Designing an antibody Fv against a Marinitoga ArsR/SmtB family transcription factor

Target sequence: MKNLLYKWGDIIFEKDVEKLANVFSVLGSPIRIKILSLLLERPYCVNHISKSLNISQPLASQHLKSLKENGFVICERDAQRIRYKISSEEFKEFLNKLISEIKKLEVIK

Starting Fv, heavy and light variable domains: VH: EVQLQQSGAELVKPGASVKLSCTASGFTITSYTMHWVKQRPEQGLEWIGRIYPGIGYTKYDPKFQGKATITADTSSNSAYLQLSSLTSEDTAVYYCSRLDPSVDVAYWGQGTLVTVSA VL: DIQMTQSPSSLSASLGGKVTITCKASQDVDDEVAWYQHKPGKGPRLLIHYADKLQPGIPSRFSGSGSGRDYSFSISNLEPEDIATYYCLQYFLGGTFGGGTKLEIK

A model of the two together, with the target as the first chain:
Amino acid sequence: MKNLLYKWGDIIFEKDVEKLANVFSVLGSPIRIKILSLLLERPYCVNHISKSLNISQPLASQHLKSLKENGFVICERDAQRIRYKISSEEFKEFLNKLISEIKKLEVIK
Amino acid sequence: EVQLQQSGAELVKPGASVKLSCTASGFTITSYTMHWVKQRPEQGLEWIGRIYPGIGYTKYDPKFQGKATITADTSSNSAYLQLSSLTSEDTAVYYCSRLDPSVDVAYWGQGTLVTVSA
Amino acid sequence: DIQMTQSPSSLSASLGGKVTITCKASQDVDDEVAWYQHKPGKGPRLLIHYADKLQPGIPSRFSGSGSGRDYSFSISNLEPEDIATYYCLQYFLGGTFGGGTKLEIK
């Protein structure tokens, strides 16, 4: 029992640092931030995302693939339509907080 | 039980501004998109715009750019519609709504009558 | 902007009958079309979303269909409670209501 608790504590701390670094790597793209901000409202298809951000469909698809591979969005198929959504309510709440708090920051650079 | 409670009727003069409110209960507006809709008897329903209060995103129908301003106050769980430079064309009933098509249910406020009269 | 041309503007039909209302979008709206029922003194009531998906609690005599630019809405086995004005809404880009169809039952 004690050995599991010590190992558990060490493992959790390192995994949290790696998780945080991965989240910031995904968010280090203005296009991916814009895509995620749209998806906070509701699920959208690639065509809508492309038009809303004024980017090509291949570029939108490329960023959506990156978001999906990292677990930030999922696909929903509806007959012939594929719509992307935020992967969880927990991540949606995180994004809401992150974006709203960043708006309050007066970053010099 | 989700409810959207709108402010009372307004009688205003041309050229003035008015601010309508819509207070939500049964849900927190930060996680939903809130819409405003105009209804005139012969014009039917017109979509004005929307806000996602979680991050403050707004979008307007081009016909309402410069006429309408949509805001939200998350601490009071309320959305607002401000109409500026009022004319007789602005006389209508205004609805707030949670129109999320990805959700099984849409919710509407009771409507607010705005009358613009000299 | 996306225009929604709804027809007819009014209908009169018999109890137990069937009516069909159409909306044509000015461009492809990716099946993001909803149908609303609106009665005087009440807020609009969502019947159908994503062109053909019936809302919970709405009777199956209401139906929707269509794709691309062309969408249809039907009510079968008309009942007195169906007297209302009906609207399509595209929500693909912003939002646009159709002009409405006033249904009367003779």

The site on this transcription factor centers on the R42 to C45 loop, flanked by helical residues (L40, E41, N47, H48, K51, K92, N96, I99, K103) and strand residues (D78, R81, R83). Antibody residues are always marked heavy or light, unmarked residues are the target's, and numbering is sequential along each chain. All structures and binding outcomes here are computational estimates, and none has been measured.

In the starting model, heavy R50 pairs with E41, while heavy Y52 and heavy I55 cover L40 and its neighbors. Light D30, light D31 and light E32 face the arginines R42, R81 and R83, and light F92 rests against H48 and K51.

1. Heavy L99->T and heavy V105->L, both in CDR-H3, make the modelled interaction stronger than at the start. Heavy L99 has no lasting target contact, but the threonine sits against R42. Heavy D104 gains a salt bridge to R42 and heavy T33 a hydrogen bond to E41, while heavy S102 leaves P43. Heavy 105 makes no steady contact either way. The loop may now seat better around R42, though neither mutation can be credited alone. This design becomes the running best.

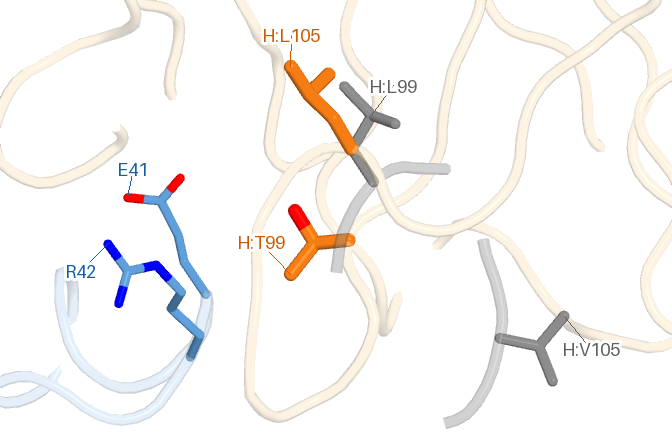
Heavy L99->T and heavy V105->L with target E41 and R42, showing old side chains in gray, new ones in orange and target residues in blue. Only one of the repeated predictions is pictured each time, with dashes for its possible hydrogen bonds; only those that persist from model to model count as bonds in the text.

2. With heavy Y52->F in CDR-H2 and heavy P101->V in CDR-H3, predicted affinity decreases sharply. The phenylalanine still covers L40 and E41, but without the hydroxyl it neither hydrogen-bonds to N96 nor touches it. Heavy S31 also loses its bonds to K92 and E93, so the hydroxyl may help hold this edge in place. Heavy 101 only grazes R42 and P43 as either residue. The running best stays.

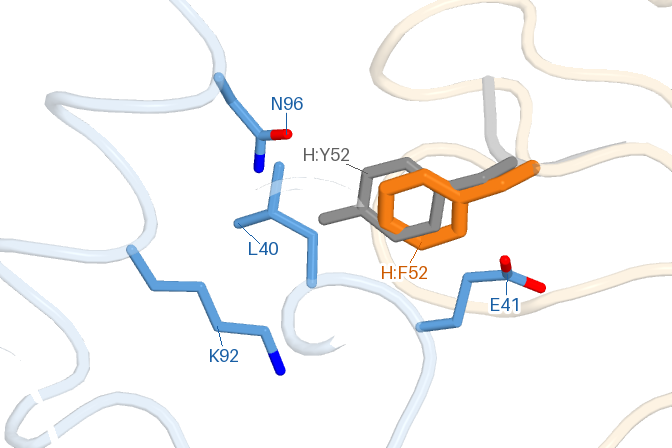
Heavy Y52->F with target L40, E41, K92 and N96.

3. Heavy I55->T in CDR-H2 with light V33->F in CDR-L1 is predicted to be advantageous. The smaller threonine gives up S37 and L40 but keeps I99 and the backbone hydrogen bond to K103. Light 33 has no steady target contact, yet its neighbors shift: light D30 reaches N47, and light E32 loses its R83 salt bridge and hydrogen-bonds to H48. The buried-looking phenylalanine may reshape CDR-L1, but its effect is not isolated. Both mutations join the running best.

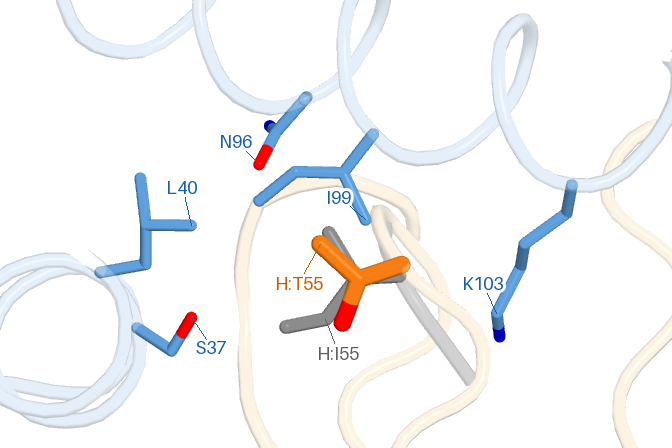
Heavy I55->T with target S37, L40, I99 and K103.

4. Heavy R50->T and heavy Y52->F are predicted to destabilize the complex severely. The arginine lies along E41 and forms a salt bridge with it, whereas the short, neutral threonine does neither. Heavy T33 also lets go of E41, likely leaving that carboxylate short of partners. The N96 bond and the link from heavy S31 to K92 disappear again. Neither mutation is kept.

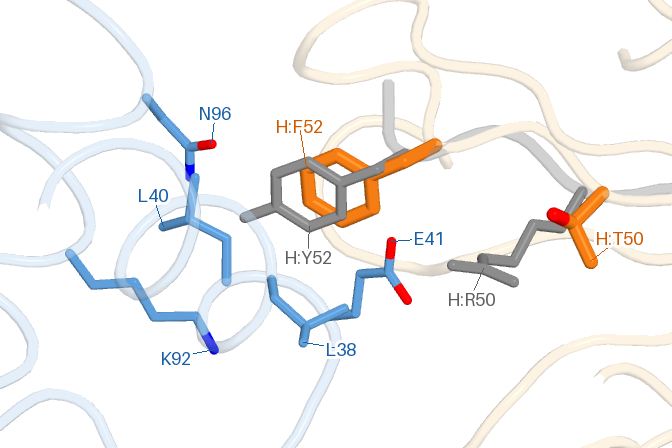
Heavy R50->T and heavy Y52->F with target L40, E41, K92 and N96.

5. The modelled interaction gets much weaker with heavy Y52->K and light D30->G. The lysine reaches the S37 backbone and touches E41, but abandons L40 and N96; a flexible chain is probably a poor substitute for a flat ring here. In CDR-L1, glycine removes the R81 salt bridge and the N47 contact. Both chains lose anchors, and the design is dropped.

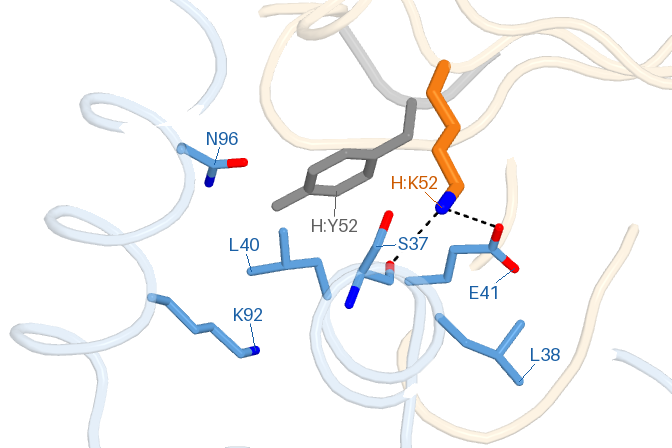
Heavy Y52->K with target S37, L40, E41 and N96.

6. Heavy T33->H in CDR-H1 and light F92->Q in CDR-L3 are predicted to be very harmful together. The complex cannot be modelled reliably, so only the old contacts inform us. Heavy T33 hydrogen-bonds to E41, where histidine may be too large. Light F92 spreads across N47, H48 and K51, a surface that glutamine would probably cover less well. The running best is unchanged.

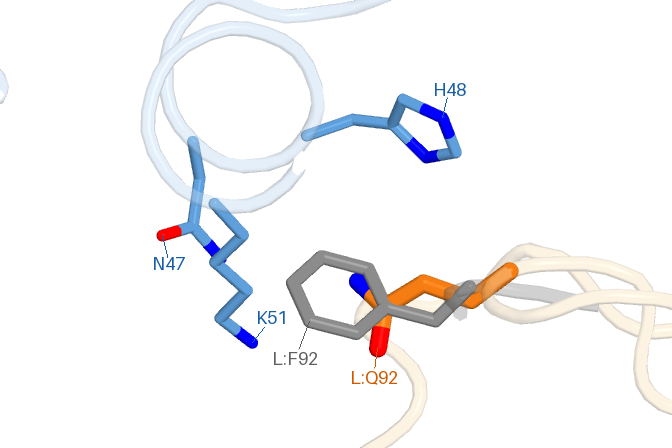
Light F92->Q with target N47, H48 and K51.

7. Heavy T55->I, a reversion, comes with heavy V103->I, and predicted affinity decreases steeply. Isoleucine at heavy 55 recovers S37 and L40, while heavy 103 loses its faint touch on R42. Elsewhere, heavy T99 leaves R42 and light D30 loses N47 and R81. The extra hydrophobic contact apparently does not pay for these losses, though either mutation could cause them. Design 3 remains the running best.

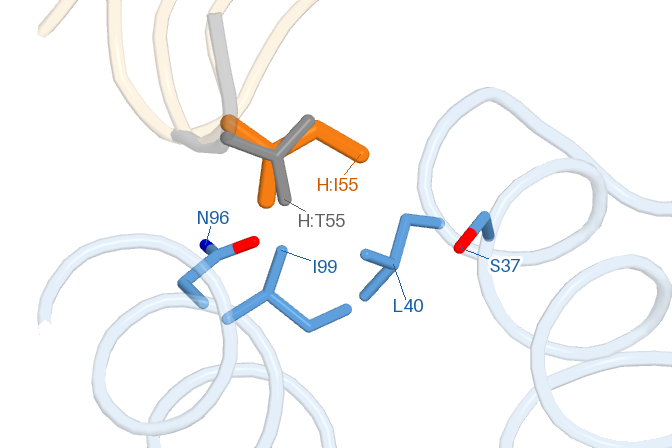
Heavy T55->I with target S37, L40, N96 and I99.

8. Heavy T99->D with heavy P101->F is predicted to be highly damaging. No trustworthy binding geometry emerges. In the running best, these residues lie against R42 and P43 respectively. Aspartate might seem a natural partner for R42, but heavy D104 and light E32 already pair with it, so another acid could be excessive. Replacing proline with a bulky ring may also distort CDR-H3. Both are discarded.

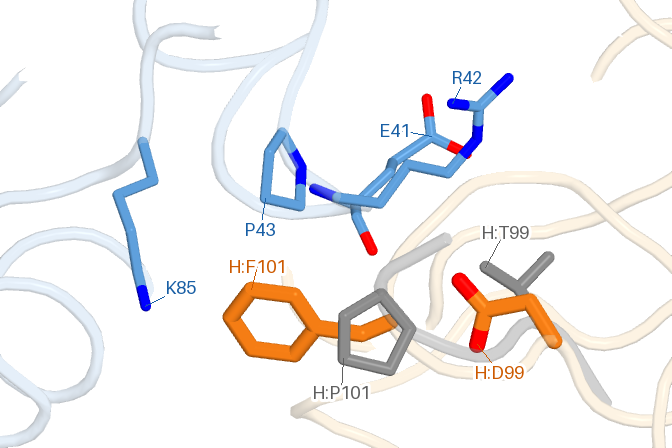
Heavy T99->D and heavy P101->F, superposed on the earlier design's pose, with target E41, R42, P43 and K85.

9. Combining heavy Y52->F with light Y50->K in CDR-L2 makes the modelled interaction far weaker. Light Y50 rests against R83 and hydrogen-bonds to it; the lysine gains a salt bridge to D78 but brings positive charge close to R83. Light E32 moves from H48 back to R83. On the heavy side, N96 and K92 are lost once more. The new salt bridges apparently do not compensate, and the running best stands.

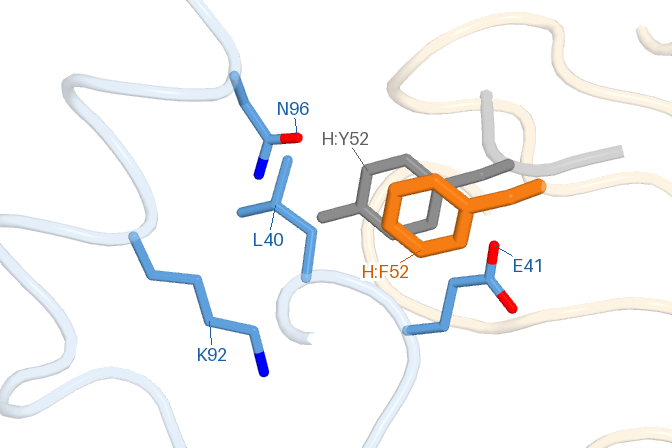
Heavy Y52->F with target L40, E41, K92 and N96.

10. Heavy Y52->F paired with light Y91->N in CDR-L3 is predicted to destabilize the complex greatly. The light Y91 ring lies against R42, a good match for a flat guanidinium group, whereas asparagine only skims R42 and H48. Heavy T99 loses R42 too, and light D30 loses its R81 salt bridge. Since the N96 and K92 bonds also go, the cost cannot be assigned to one tyrosine. The pair is set aside.

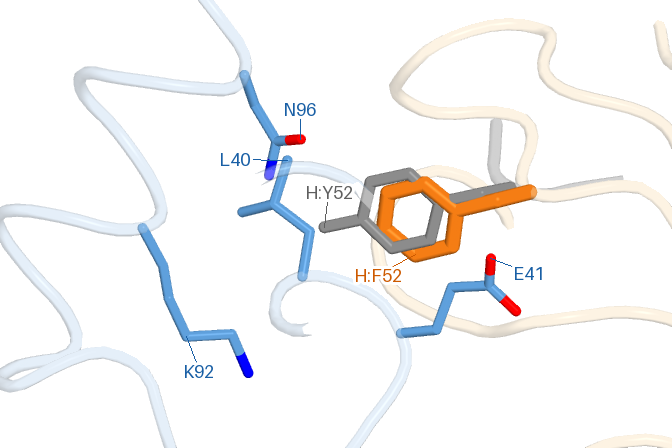
Heavy Y52->F with target L40, E41, K92 and N96.

11. For light Y50->W and light Y91->H, predicted affinity decreases substantially. Tryptophan stays against R83 but loses the hydrogen bond. Histidine hydrogen-bonds to R42 in place of the tyrosine's broad contact, and light D30 slips off N47. These modest changes do not fully explain so large a drop, but they suggest that keeping aromatic rings is not enough. Neither is carried forward.

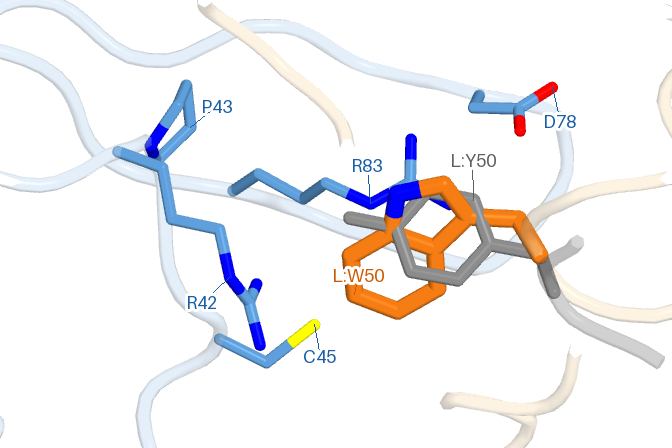
Light Y50->W with target P43, C45, D78 and R83.

12. Heavy D104->L and light F92->Y are predicted to be strongly damaging. The antibody's placement becomes uncertain, so the new contacts cannot be read. Leucine cannot form the salt bridge that heavy D104 makes with R42, which is the more obvious chemical loss. The added hydroxyl at light 92 could also crowd N47, H48 or K51. The running best stays as it is.

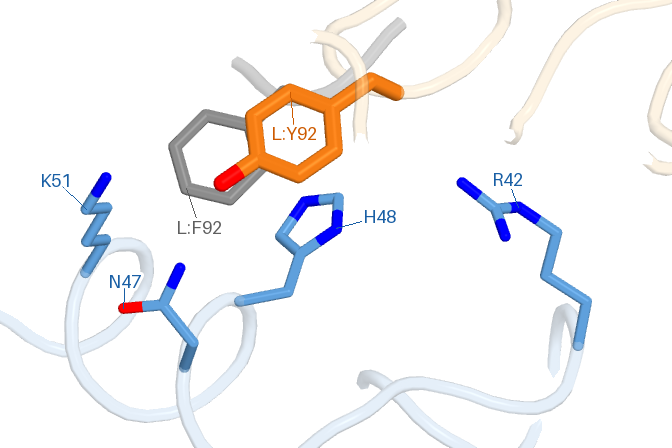
Light F92->Y with target R42, N47, H48 and K51.

13. Heavy G56->A and heavy Y57->A, in CDR-H2, are predicted to be tolerated, with essentially no change. Heavy 56 brushes K103 before and after. Heavy Y57 has only glancing contact with E41 and K103, and alanine has none that lasts. Losing a whole ring at so little cost suggests that this position is peripheral. With no gain, the mutations are not adopted.

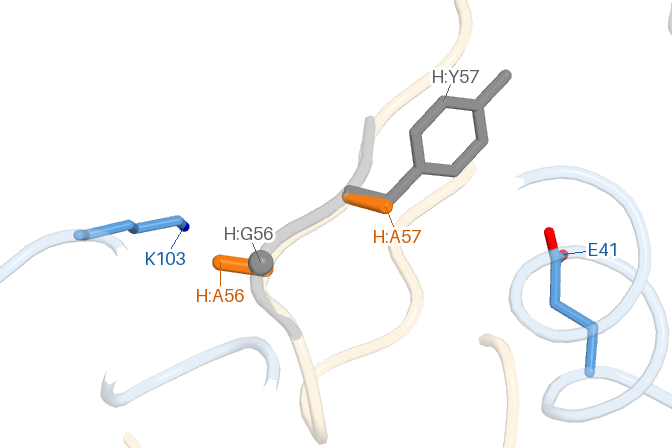
Heavy G56->A and heavy Y57->A with target E41 and K103.

14. With heavy T33->E and heavy Y52->F, the modelled interaction gets dramatically weaker. There is no dependable model of the complex. Glutamate replaces a hydrogen-bond partner of E41 with a like charge, which would be expected to repel it, and phenylalanine lacks the hydroxyl that binds N96. The design is not retained.

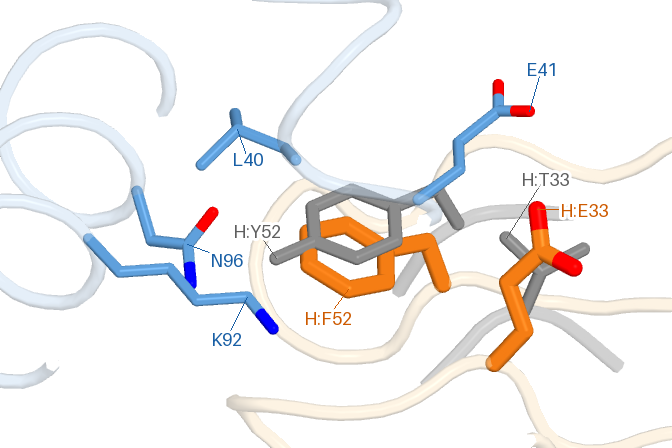
Heavy T33->E and heavy Y52->F with target L40, E41, K92 and N96.

15. Heavy S31->W in CDR-H1 and heavy P101->W are predicted to be markedly harmful. Both tryptophans find target surface: heavy 31 touches N96 but loses its backbone bond to K92, and heavy 101 trades P43 for K85. Meanwhile heavy T99 leaves R42, and CDR-L1 loosens against N47 and H48. The large rings may shift the antibody off its close fit. The running best holds.

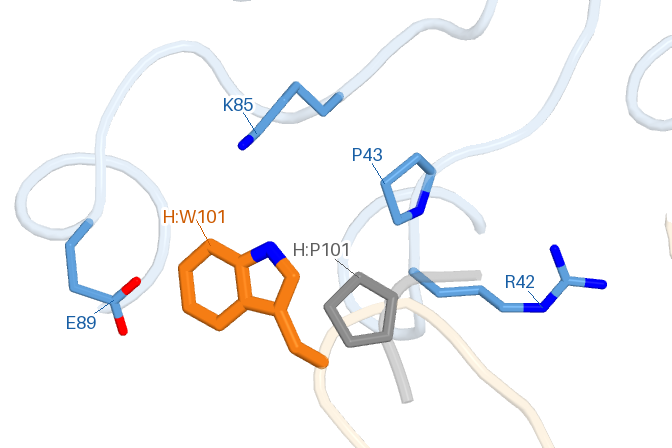
Heavy P101->W with target R42, P43, K85 and E89.

16. Heavy Y52->W together with light Y91->A decreases predicted affinity by a wide margin. The binding mode is too uncertain to interpret. Tryptophan may not fit where heavy Y52 spans L40, E41 and N96, and it has no hydroxyl in the same place. Alanine removes the ring that lies against R42. Both mutations are left behind.

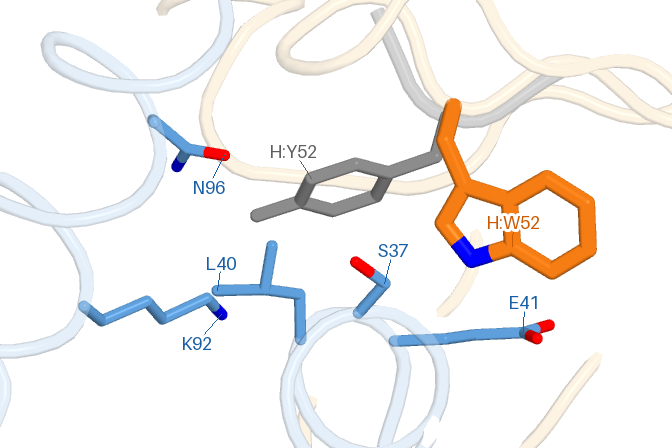
Heavy Y52->W with target L40, E41, K92 and N96.

17. Light D30->L and light E32->R are predicted to destabilize the complex profoundly. The model settles on no credible arrangement. The original acids form salt bridges with R81 and R42 respectively, and light E32 also binds H48. Neutralizing one and reversing the other would remove those pairings and probably set arginine against arginine. Design 3 is still the running best.

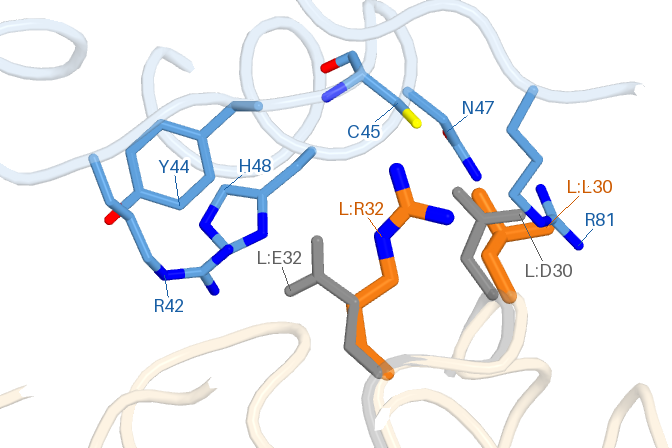
Light D30->L and light E32->R, superposed on the earlier design's pose, with target R42, N47, H48 and R81.

18. Heavy T55->S with light D31->T makes the modelled interaction considerably weaker. Serine preserves the I99 contact and the backbone bond to K103. Light T31 hydrogen-bonds to R81 and R83 but cannot keep the aspartate's salt bridge to R81. Light Y50 also loses its hydrogen bond to R83, and contacts with N47 and H48 thin out. The lost charge is the likelier cause, although it is not tested alone. The design is not kept.

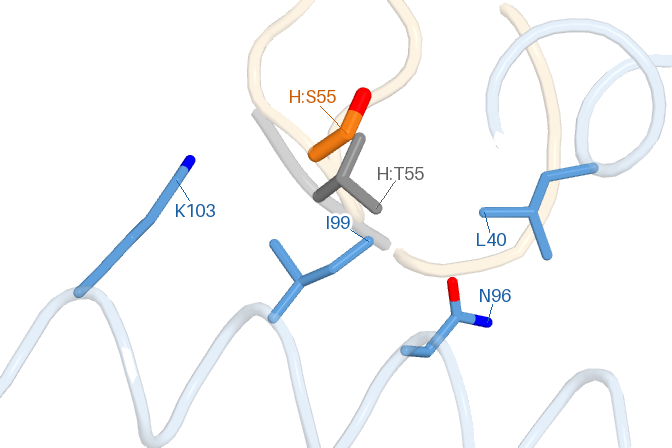
Heavy T55->S with target L40, N96, I99 and K103.

The best design overall is design 3, carrying heavy I55->T, heavy L99->T, heavy V105->L and light V33->F. Its interface is modelled with confidence, and its predicted binding is far stronger than that of the start.

Final Fv sequences: VH: EVQLQQSGAELVKPGASVKLSCTASGFTITSYTMHWVKQRPEQGLEWIGRIYPGTGYTKYDPKFQGKATITADTSSNSAYLQLSSLTSEDTAVYYCSRTDPSVDLAYWGQGTLVTVSA VL: DIQMTQSPSSLSASLGGKVTITCKASQDVDDEFAWYQHKPGKGPRLLIHYADKLQPGIPSRFSGSGSGRDYSFSISNLEPEDIATYYCLQYFLGGTFGGGTKLEIK

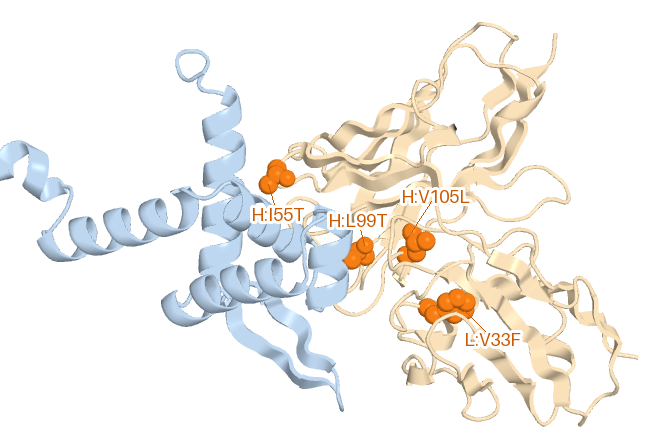
The whole final complex, with the target in pale blue, the antibody in pale orange and side chains that differ from the start as orange spheres.

Because the mutations come in pairs, the preferences at single positions are inferences. The predictions favor surrounding R42 with acids at heavy 104 and light 32, a tyrosine at light 91 and a threonine at heavy 99. They also favor aspartates at light 30 and light 31 for R81, tyrosine at light 50 for R83, and phenylalanine at light 92 across N47, H48 and K51.

On the other side, the predictions favor arginine at heavy 50 and a small hydrogen-bond donor at heavy 33 for E41. Heavy 52 appears to need tyrosine, with its ring on L40 and its hydroxyl at N96, since every design replacing it is predicted to bind far more weakly. Threonine at heavy 55 suits I99, proline at heavy 101 suits P43, and heavy 56 and heavy 57 accept alanine. The models argue against removing the acids that face the arginines, placing like charges beside E41, R42 or R83, and adding bulky rings at heavy 31 or heavy 101 just to touch more surface.